# A minibinder for an archaeal HTH hxlR-type domain-containing protein

The starting design is a 91-residue helical minibinder: GPSPELRRQYENAFLLYLMRAQRIAQQAQEQGFDADAVVDAILALAIDDDGDGDEQATLRRFLSRNPSARRSLRRERRRFRRIRRIYRAAQ

Its target is an archaeal HTH hxlR-type domain-containing protein, or one domain of it: MRATHGSALNLRSQIETHPHTEQVARLQQECDPVFARVDKLLALLNKSKLLHILYLLNAKQRPMRFTELKQLVDSSSTTVSRRLEELEKNGLITRRVVGTYPKTVEYNMTEDARCLAPTIQSMYDWIVERDVALV

Modelled complex:
């Protein structure tokens, strides 16, 4: 059902529906959620030290504790803590309490994150192999 | 303190070094070496840490059998340490 406007708009300006603008807005509302998820993934991966933590966990092939991670990525406790929370929230690592006195927490990659690592590696390989100047 | 650009360059160089360490650890595991020891040895080489003598020996044995990996690690270590030196001097 389409609403019709009266003829008061003989002063046709772009104010009446801008068919191009409305069509673009409608297409944006109908965009595949995959694109939104790709954007979120790229924003996550671009955060300082996030990939360092991920690849360190992948390389060590065992759960790691917070203090070990902090030392090896050479970053503040606040930054490392935030990145670990972000990684856990997005299902890329797990956090497990493995001791109760003192409380001991370990972090490990999920299978999803292990599957993601080769994809990220390919982007870096492409840069090295193709020598593309990005500006 | 280091500029934002220098900090980003350092972070990228460190990430590339970690990616190399992962590839080498995977190769080492496939040949029956202790991947964790190999990773620790590679990381120690990046920061002038003496490292564990047994871990360094494990890495040396692996690299002697894998000259391509040896050359690539040597190149990556040189690149990372150059940037790290500049980065630390700016702190």
């Amino acid at each position: 059902m389409r609403a019709t406007h009266g003829s008061a708009l003989n002063l046709r300006s772009q104010i009446e529906t801008h068919p191009h603008t409305e069509q673009v807005a409608r297409l944006q509302q109908e965009c595949d959620p995959v694109f939104a998820r790709v954007d979120k993934l790229l924003a996550l991966l671009n955060k300082s030290k996030l990939l360092h933590i991920l690849y360190l966990l992948n390389a060590k092939q065992r759960p790691m504790r917070f203090t070990e991670l902090k030392q090896l990525v050479d970053s503040s406790s606040t930054t490392v803590s935030r990145r670990l929370e972000e990684l856990e929230k997005n299902g890329l690592i797990t956090r497990r309490v493995v001791g109760t006195y003192p409380k001991t927490v370990e972090y490990n990659m999920t299978e999803d994150a292990r599957c993601l690592a080769p994809t990220i590696q390919s982007m870096y390989d492409w840069i090295v192999e193709r020598d593309v100047a990005l500006v | 303190g280091p500029s934002p650009e220098l900090r980003r360059q350092y972070e990228n160089a460190f990430l590339l070094y970690l990616m190399r360490a992962q590839r080498i650890a995977q190769q080492a595991q496939e040949q029956g070496f202790d991947a964790d020891a190999v990773v620790d040895a590679i990381l120690a080489l990046a920061i002038d840490d003496d490292g564990d003598g047994d871990e360094q020996a494990t890495l040396r044995r692996f690299l002697s059998r894998n000259p391509s990996a040896r050359r690539s690690l040597r190149r990556e270590r040189r690149r990372f340490r150059r940037i790290r030196r500049i980065y630390r001097a700016a702190q």

Every structure and binding effect described here is computed, not measured.

Binder helix 1 lays F14, L15, L16, L18 and M19 across a target surface that includes H52, Y55 and Y124. On helix 2, V39 rests against target A59 and K60, while binder D36 and D40 meet the positive patch of target K60 and R62. Each design alters the baseline, meaning the best binder so far.

## Along helix 1

Problem: Compared with the baseline, does Q22S improve binding?

Solution: Yes, predicted binding improves. Binder Q22 lies against target N58 and A59. Serine still touches A59 and hydrogen-bonds to N58 and the backbone of Y55 and A59, suggesting that a short polar side chain fits this spot better. Q22S joins the baseline.

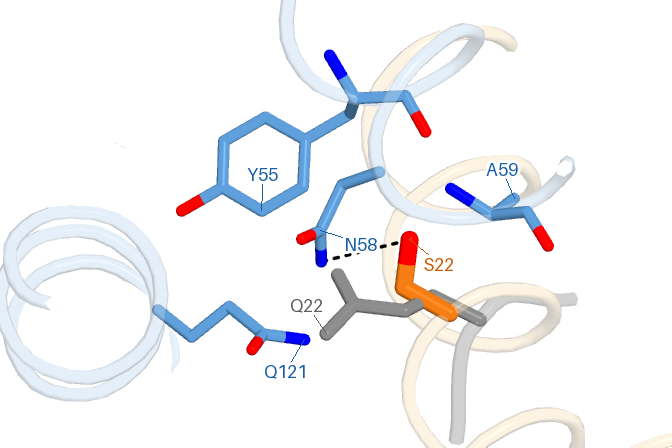
Q22S is shown with target Y55, N58, A59 and Q121, the old side chain in gray, the new one in orange and target residues in blue. Each close-up shows one of several predicted models, with close polar atoms joined by dashes; some don't hold up in repeat predictions, and the text doesn't count them.

Problem: What happens to binding with E11R?

Solution: It is predicted to fall, so E11 stays. The binder's glutamate forms a salt bridge with target K49. Arginine loses it and leans on target H52, keeping the backbone hydrogen bond there. A positive charge probably suits the neighboring lysine poorly.

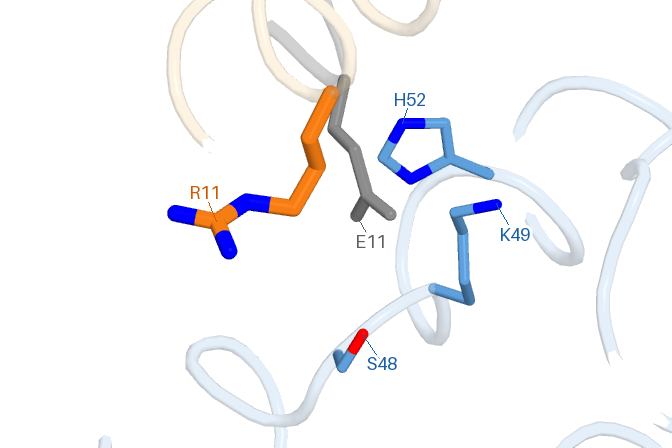
E11R is shown with target S48, K49 and H52.

Problem: Would M19L disrupt binding?

Solution: Yes, modelled binding weakens, and M19 stays. Both side chains nestle against target Y55, Q121 and Y124, so the contacts do not explain the loss. Flexible, unbranched methionine may follow this surface more closely.

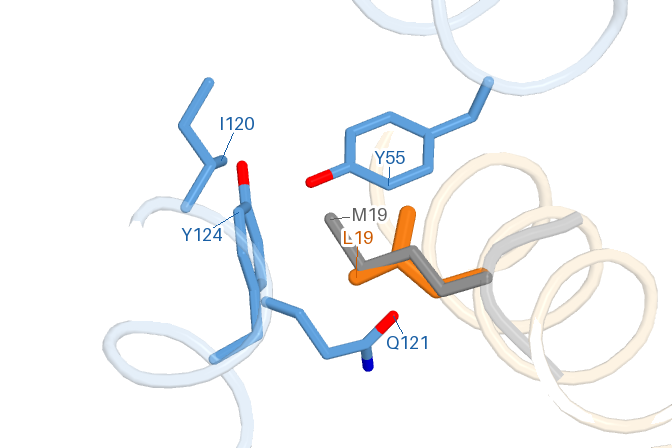
M19L is shown with target Y55, I120, Q121 and Y124.

Problem: Is L15G with L16T affinity-enhancing, affinity-reducing or neutral?

Solution: Strongly affinity-reducing in the prediction, so neither is kept. Binder L15 fits among target L51, H52, Y55 and Y124, whereas glycine only grazes H52. Threonine preserves position 16's contact with Y124. Lost packing and glycine's tendency to loosen helices are plausible causes, though the two substitutions are not separated.

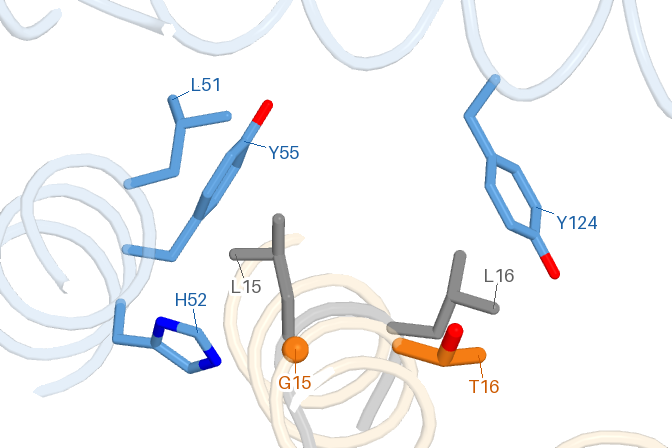
L15G and L16T are shown with target L51, H52, Y55 and Y124.

## Helix 4 and the contacts of helices 1 and 2

Problem: What affinity change is expected for I86E?

Solution: An increase is expected, and I86E is carried forward. Neither residue at this helix 4 position holds a lasting contact with the target. Elsewhere, binder L16 gains contact with target V128, but the contacts offer no direct explanation.

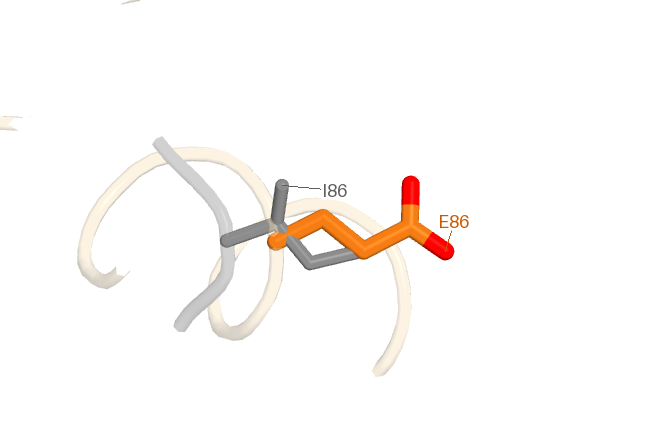
I86E is shown, with no target residue near enough to draw.

Problem: Is M19V with V39D a gain or a loss for binding?

Solution: A large predicted loss, and both are dropped. In the baseline, binder M19 meets target Y55, Q121 and Y124, and binder V39 meets target A59. The new design cannot be placed reliably on the target. Valine's shorter reach, aspartate's charge at a nonpolar contact, or both could be responsible.

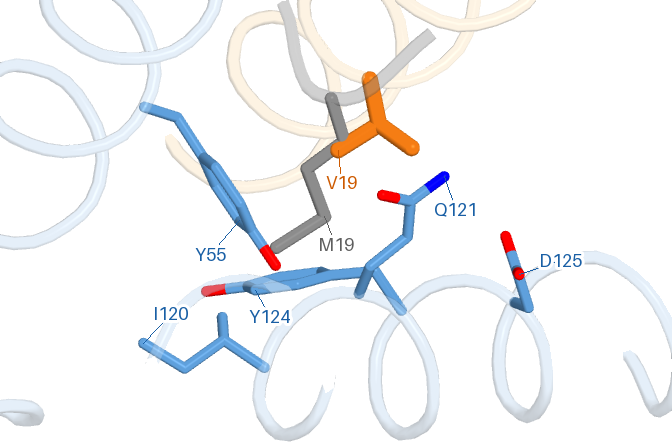
M19V is shown with target Y55, Q121, Y124 and their neighbors.

Problem: Does V39N improve on the baseline's binding?

Solution: No, predicted binding declines sharply, so V39 stays. Valine sits against target A59, while the asparagine design finds no dependable binding position. This suggests that the contact calls for a nonpolar side chain.

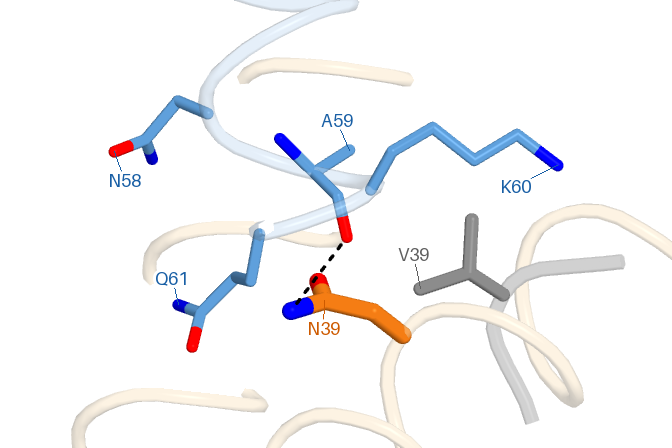
V39N is shown with target N58, A59, K60 and Q61.

Problem: What happens to binding with E11L and D40N together?

Solution: It is predicted to fall steeply, and neither is kept. In the baseline, binder E11 has a backbone hydrogen bond to target H52, and binder D40 pairs with target K60. The new design's placement is uncertain. Removing two negative charges may weaken attraction to the target's lysines.

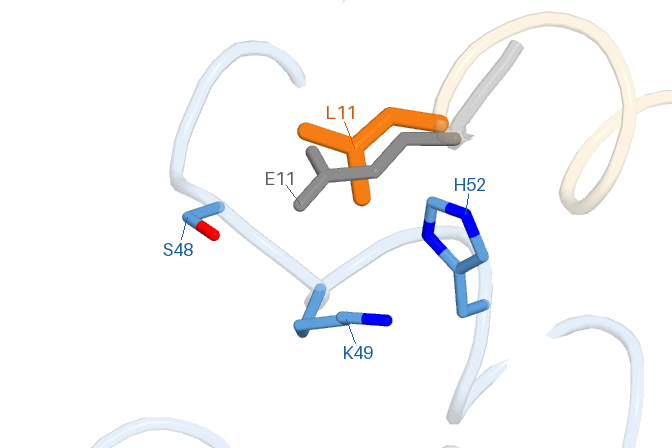
E11L is shown near target S48, K49 and H52, with the design overlaid on the baseline's pose.

## The aspartates of helix 2

Problem: Would D36R disrupt binding?

Solution: No, modelled binding looks undisturbed, and the baseline stands. Aspartate's salt bridge with target R62 gives way to a hydrogen bond from arginine to the backbone of target Q61. That salt bridge appears replaceable.

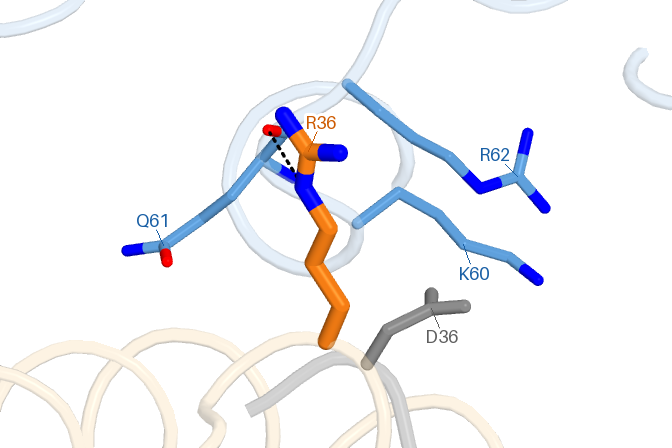
D36R is shown with target K60, Q61 and R62.

Problem: Does D40S count as affinity-enhancing, affinity-reducing or neutral?

Solution: Neutral in the prediction, so D40 stays. Its salt bridge with target K60 becomes a hydrogen bond from serine. Meanwhile, binder D36 pairs with that lysine and binder V39 settles against it, which may compensate.

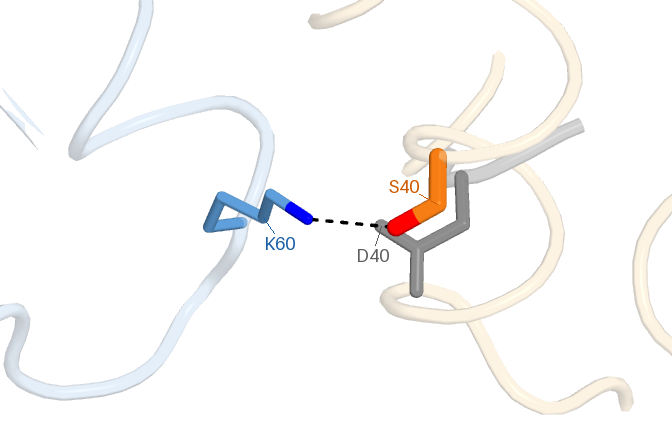
D40S is shown with target K60.

## Helix 4 and the nonpolar contacts

Problem: What is the expected affinity change for I83L?

Solution: A predicted increase, and I83L enters the baseline. Neither side chain at this helix 4 position consistently reaches the target. Binder V39 gains contact with target K60, while binder L16 loses target V128 and binder M19 loses a backbone hydrogen bond to target Q121. These mixed shifts leave the gain unexplained.

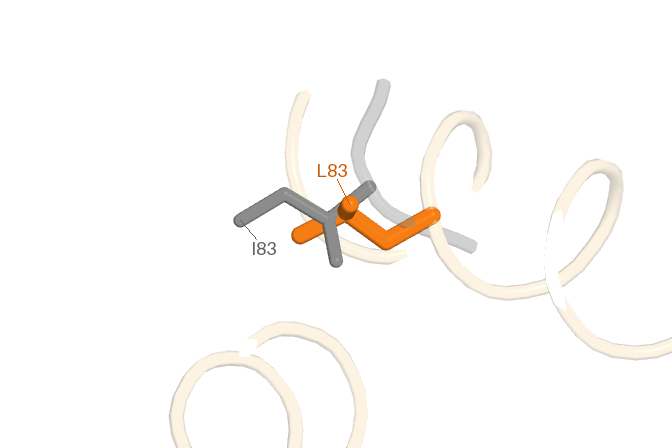
I83L is shown, with no target residue close enough to include.

Problem: Is L18F with D40N a gain or a loss?

Solution: A large loss in computed binding, so both are discarded. At position 18, leucine touches target H52, whereas phenylalanine lies against target Y55 and L56. At position 40, salt bridges with target K60 and R62 give way to a hydrogen bond to K60, and binder V39 loses that lysine. Added bulk or lost charge could each contribute.

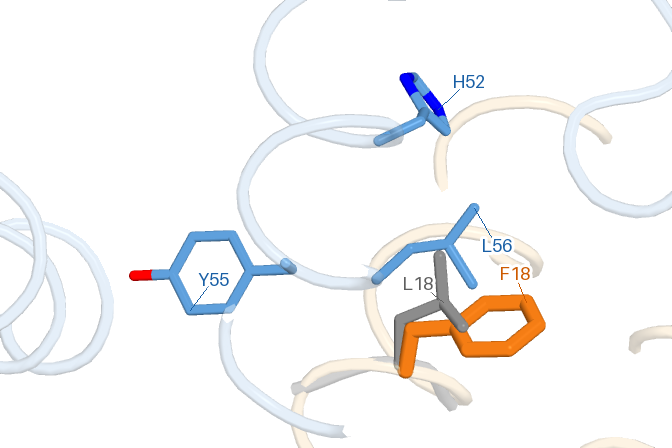
L18F is shown with target H52, Y55 and L56.

Problem: Does F14A with M19F bind better than the baseline?

Solution: No, predicted binding declines, and the baseline stands. Binder F14 covers target H52 and L72, while alanine only brushes H52. Phenylalanine at 19 keeps methionine's partners and adds a backbone hydrogen bond to target Q121, but binder S22 loses its packing against target A59. The ring may shift helix 1, though this design alone cannot assign the cause.

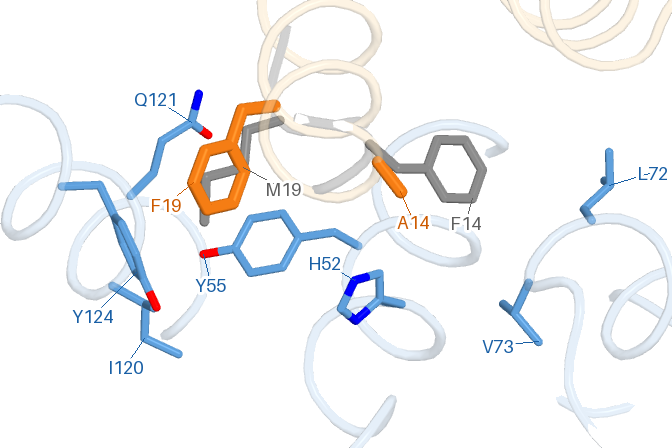
F14A and M19F are shown with target residues including H52, Y55, L72, Q121 and Y124.

Problem: What happens to binding with V39I?

Solution: It is expected to go down, so V39 remains. Valine touches target A59 and K60, but isoleucine keeps only A59. Size and shape seem to matter here as well as nonpolar character.

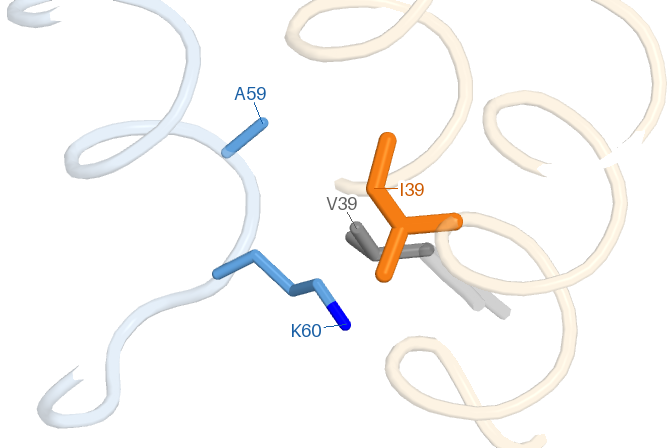
V39I is shown with target A59 and K60.

## Around target K60, H52 and Y124

Problem: Would D40K disrupt binding?

Solution: Yes, predicted binding weakens, and D40 is retained. Aspartate forms salt bridges with target K60 and R62, whereas lysine scarcely reaches K60. Repulsion between like charges is a likely reason.

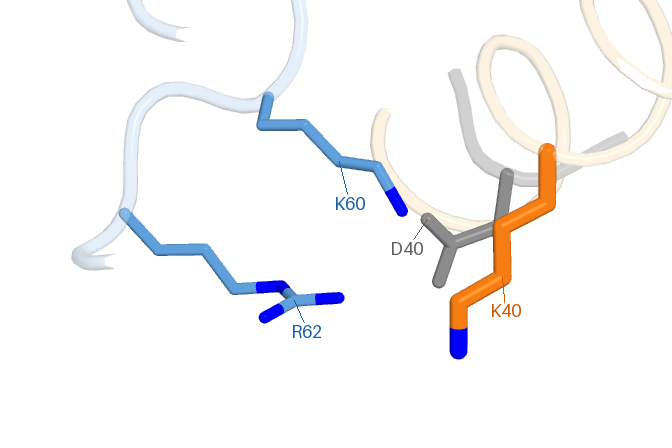
D40K is shown with target K60 and R62.

Problem: Is F14A with D36A affinity-enhancing, affinity-reducing or neutral?

Solution: Affinity-enhancing in the prediction, and both join the baseline. Position 14 trades packing against target H52 and L72 for a glancing touch on H52. Position 36 gives up faint contacts with target K60, Q61 and R62. These losses do not explain the gain, and neither substitution can take sole credit. Since F14A is tolerated here, M19F becomes the likelier cause of the decline in the earlier pairing.

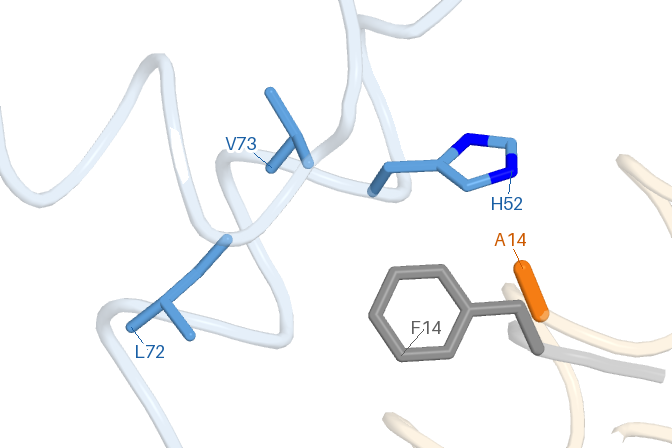
F14A is shown with target H52, L72 and V73.

Problem: What affinity change is expected for L16F with A21E?

Solution: A large decrease is expected, so neither is adopted. Phenylalanine presses against target Y124, which leucine only skims, and position 21 grazes target A59 either way. Binder E11 and L43 gain contacts with target S48 and L56, respectively, while binder S22 and V39 lose packing against target A59 and K60. The larger side chains may unsettle how the binder sits.

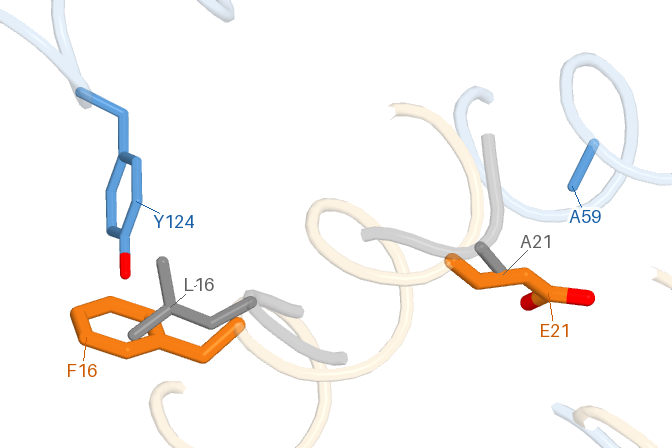
L16F and A21E are shown with target A59 and Y124.

Problem: Is D40L a gain or a loss for binding?

Solution: A large predicted loss, so D40 stays. Leucine cannot replace aspartate's salt bridges with target K60 and R62, and no reliable complex emerges. Given that serine is tolerated in an earlier baseline, this position seems to need at least a side chain that can accept a hydrogen bond.

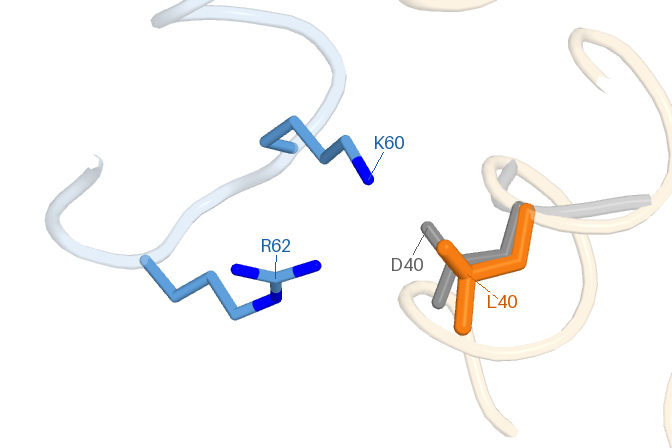
D40L is shown near target K60 and R62, with the design overlaid on the baseline's pose.

Problem: Does L15Q improve binding over the baseline?

Solution: No, computed binding declines sharply, and L15 remains. Glutamine keeps leucine's contacts with target L51, H52 and Y124 and adds a hydrogen bond to the H52 backbone. Elsewhere, binder E11 gains packing against H52 and binder V39 loses target K60. The new bond probably cannot repay the cost of placing a polar amide in a largely nonpolar site.

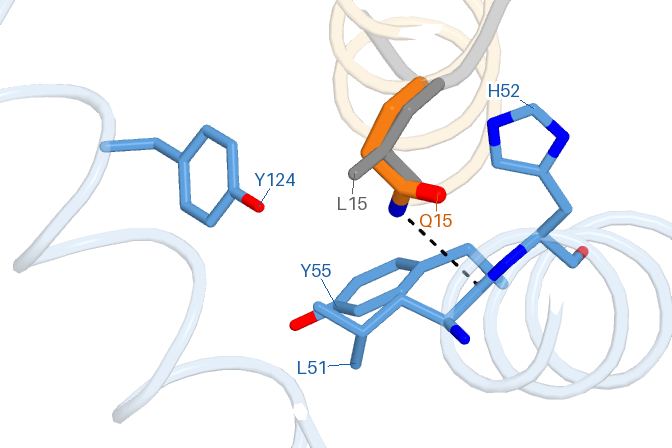
L15Q is shown with target L51, H52, Y55 and Y124.

## The whole interface

The best design carries F14A, Q22S, D36A, I83L and I86E. It is predicted to bind far better than the starting design, and its interface is modelled with confidence.

Final sequence: GPSPELRRQYENAALLYLMRASRIAQQAQEQGFDAAAVVDAILALAIDDDGDGDEQATLRRFLSRNPSARRSLRRERRRFRRLRREYRAAQ

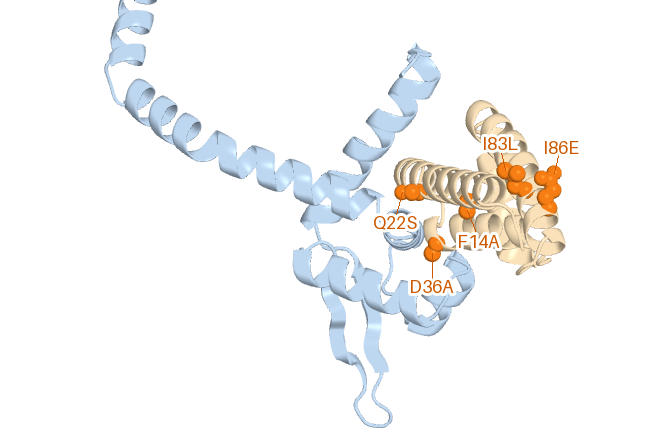
The final complex is shown with the target in pale blue, the binder in pale orange and the side chains that differ from the start as orange spheres.

## What this target wants from a binder

On binder helix 1, the predictions favor leucine at 15 against target L51, H52 and Y124, and methionine at 19 against target Y55, Q121 and Y124. Small, polar serine at 22 suits target N58 and A59. Binder L18 adds packing against target H52 and L56, and glutamate at 11 is preferred to arginine beside target K49.

On helix 2, they favor compact, nonpolar valine at 39 and aspartate at 40 facing target K60 and R62, although serine at 40 is tolerated with binder D36 present. The final model also links binder R23 to target D125, binder L43 to target K60, and binder Y10 and R88 to target D74, but no substitution tests those positions. Alanines at 14 and 36 together, leucine at 83 and glutamate at 86 are favored despite little or no target contact.

The predictions argue against glutamine at binder position 15, leucine at 19, asparagine or the bulkier isoleucine at 39, and positive or nonpolar side chains at 40. They favor matching each side chain's size, polarity and charge to its site over simply adding contacts.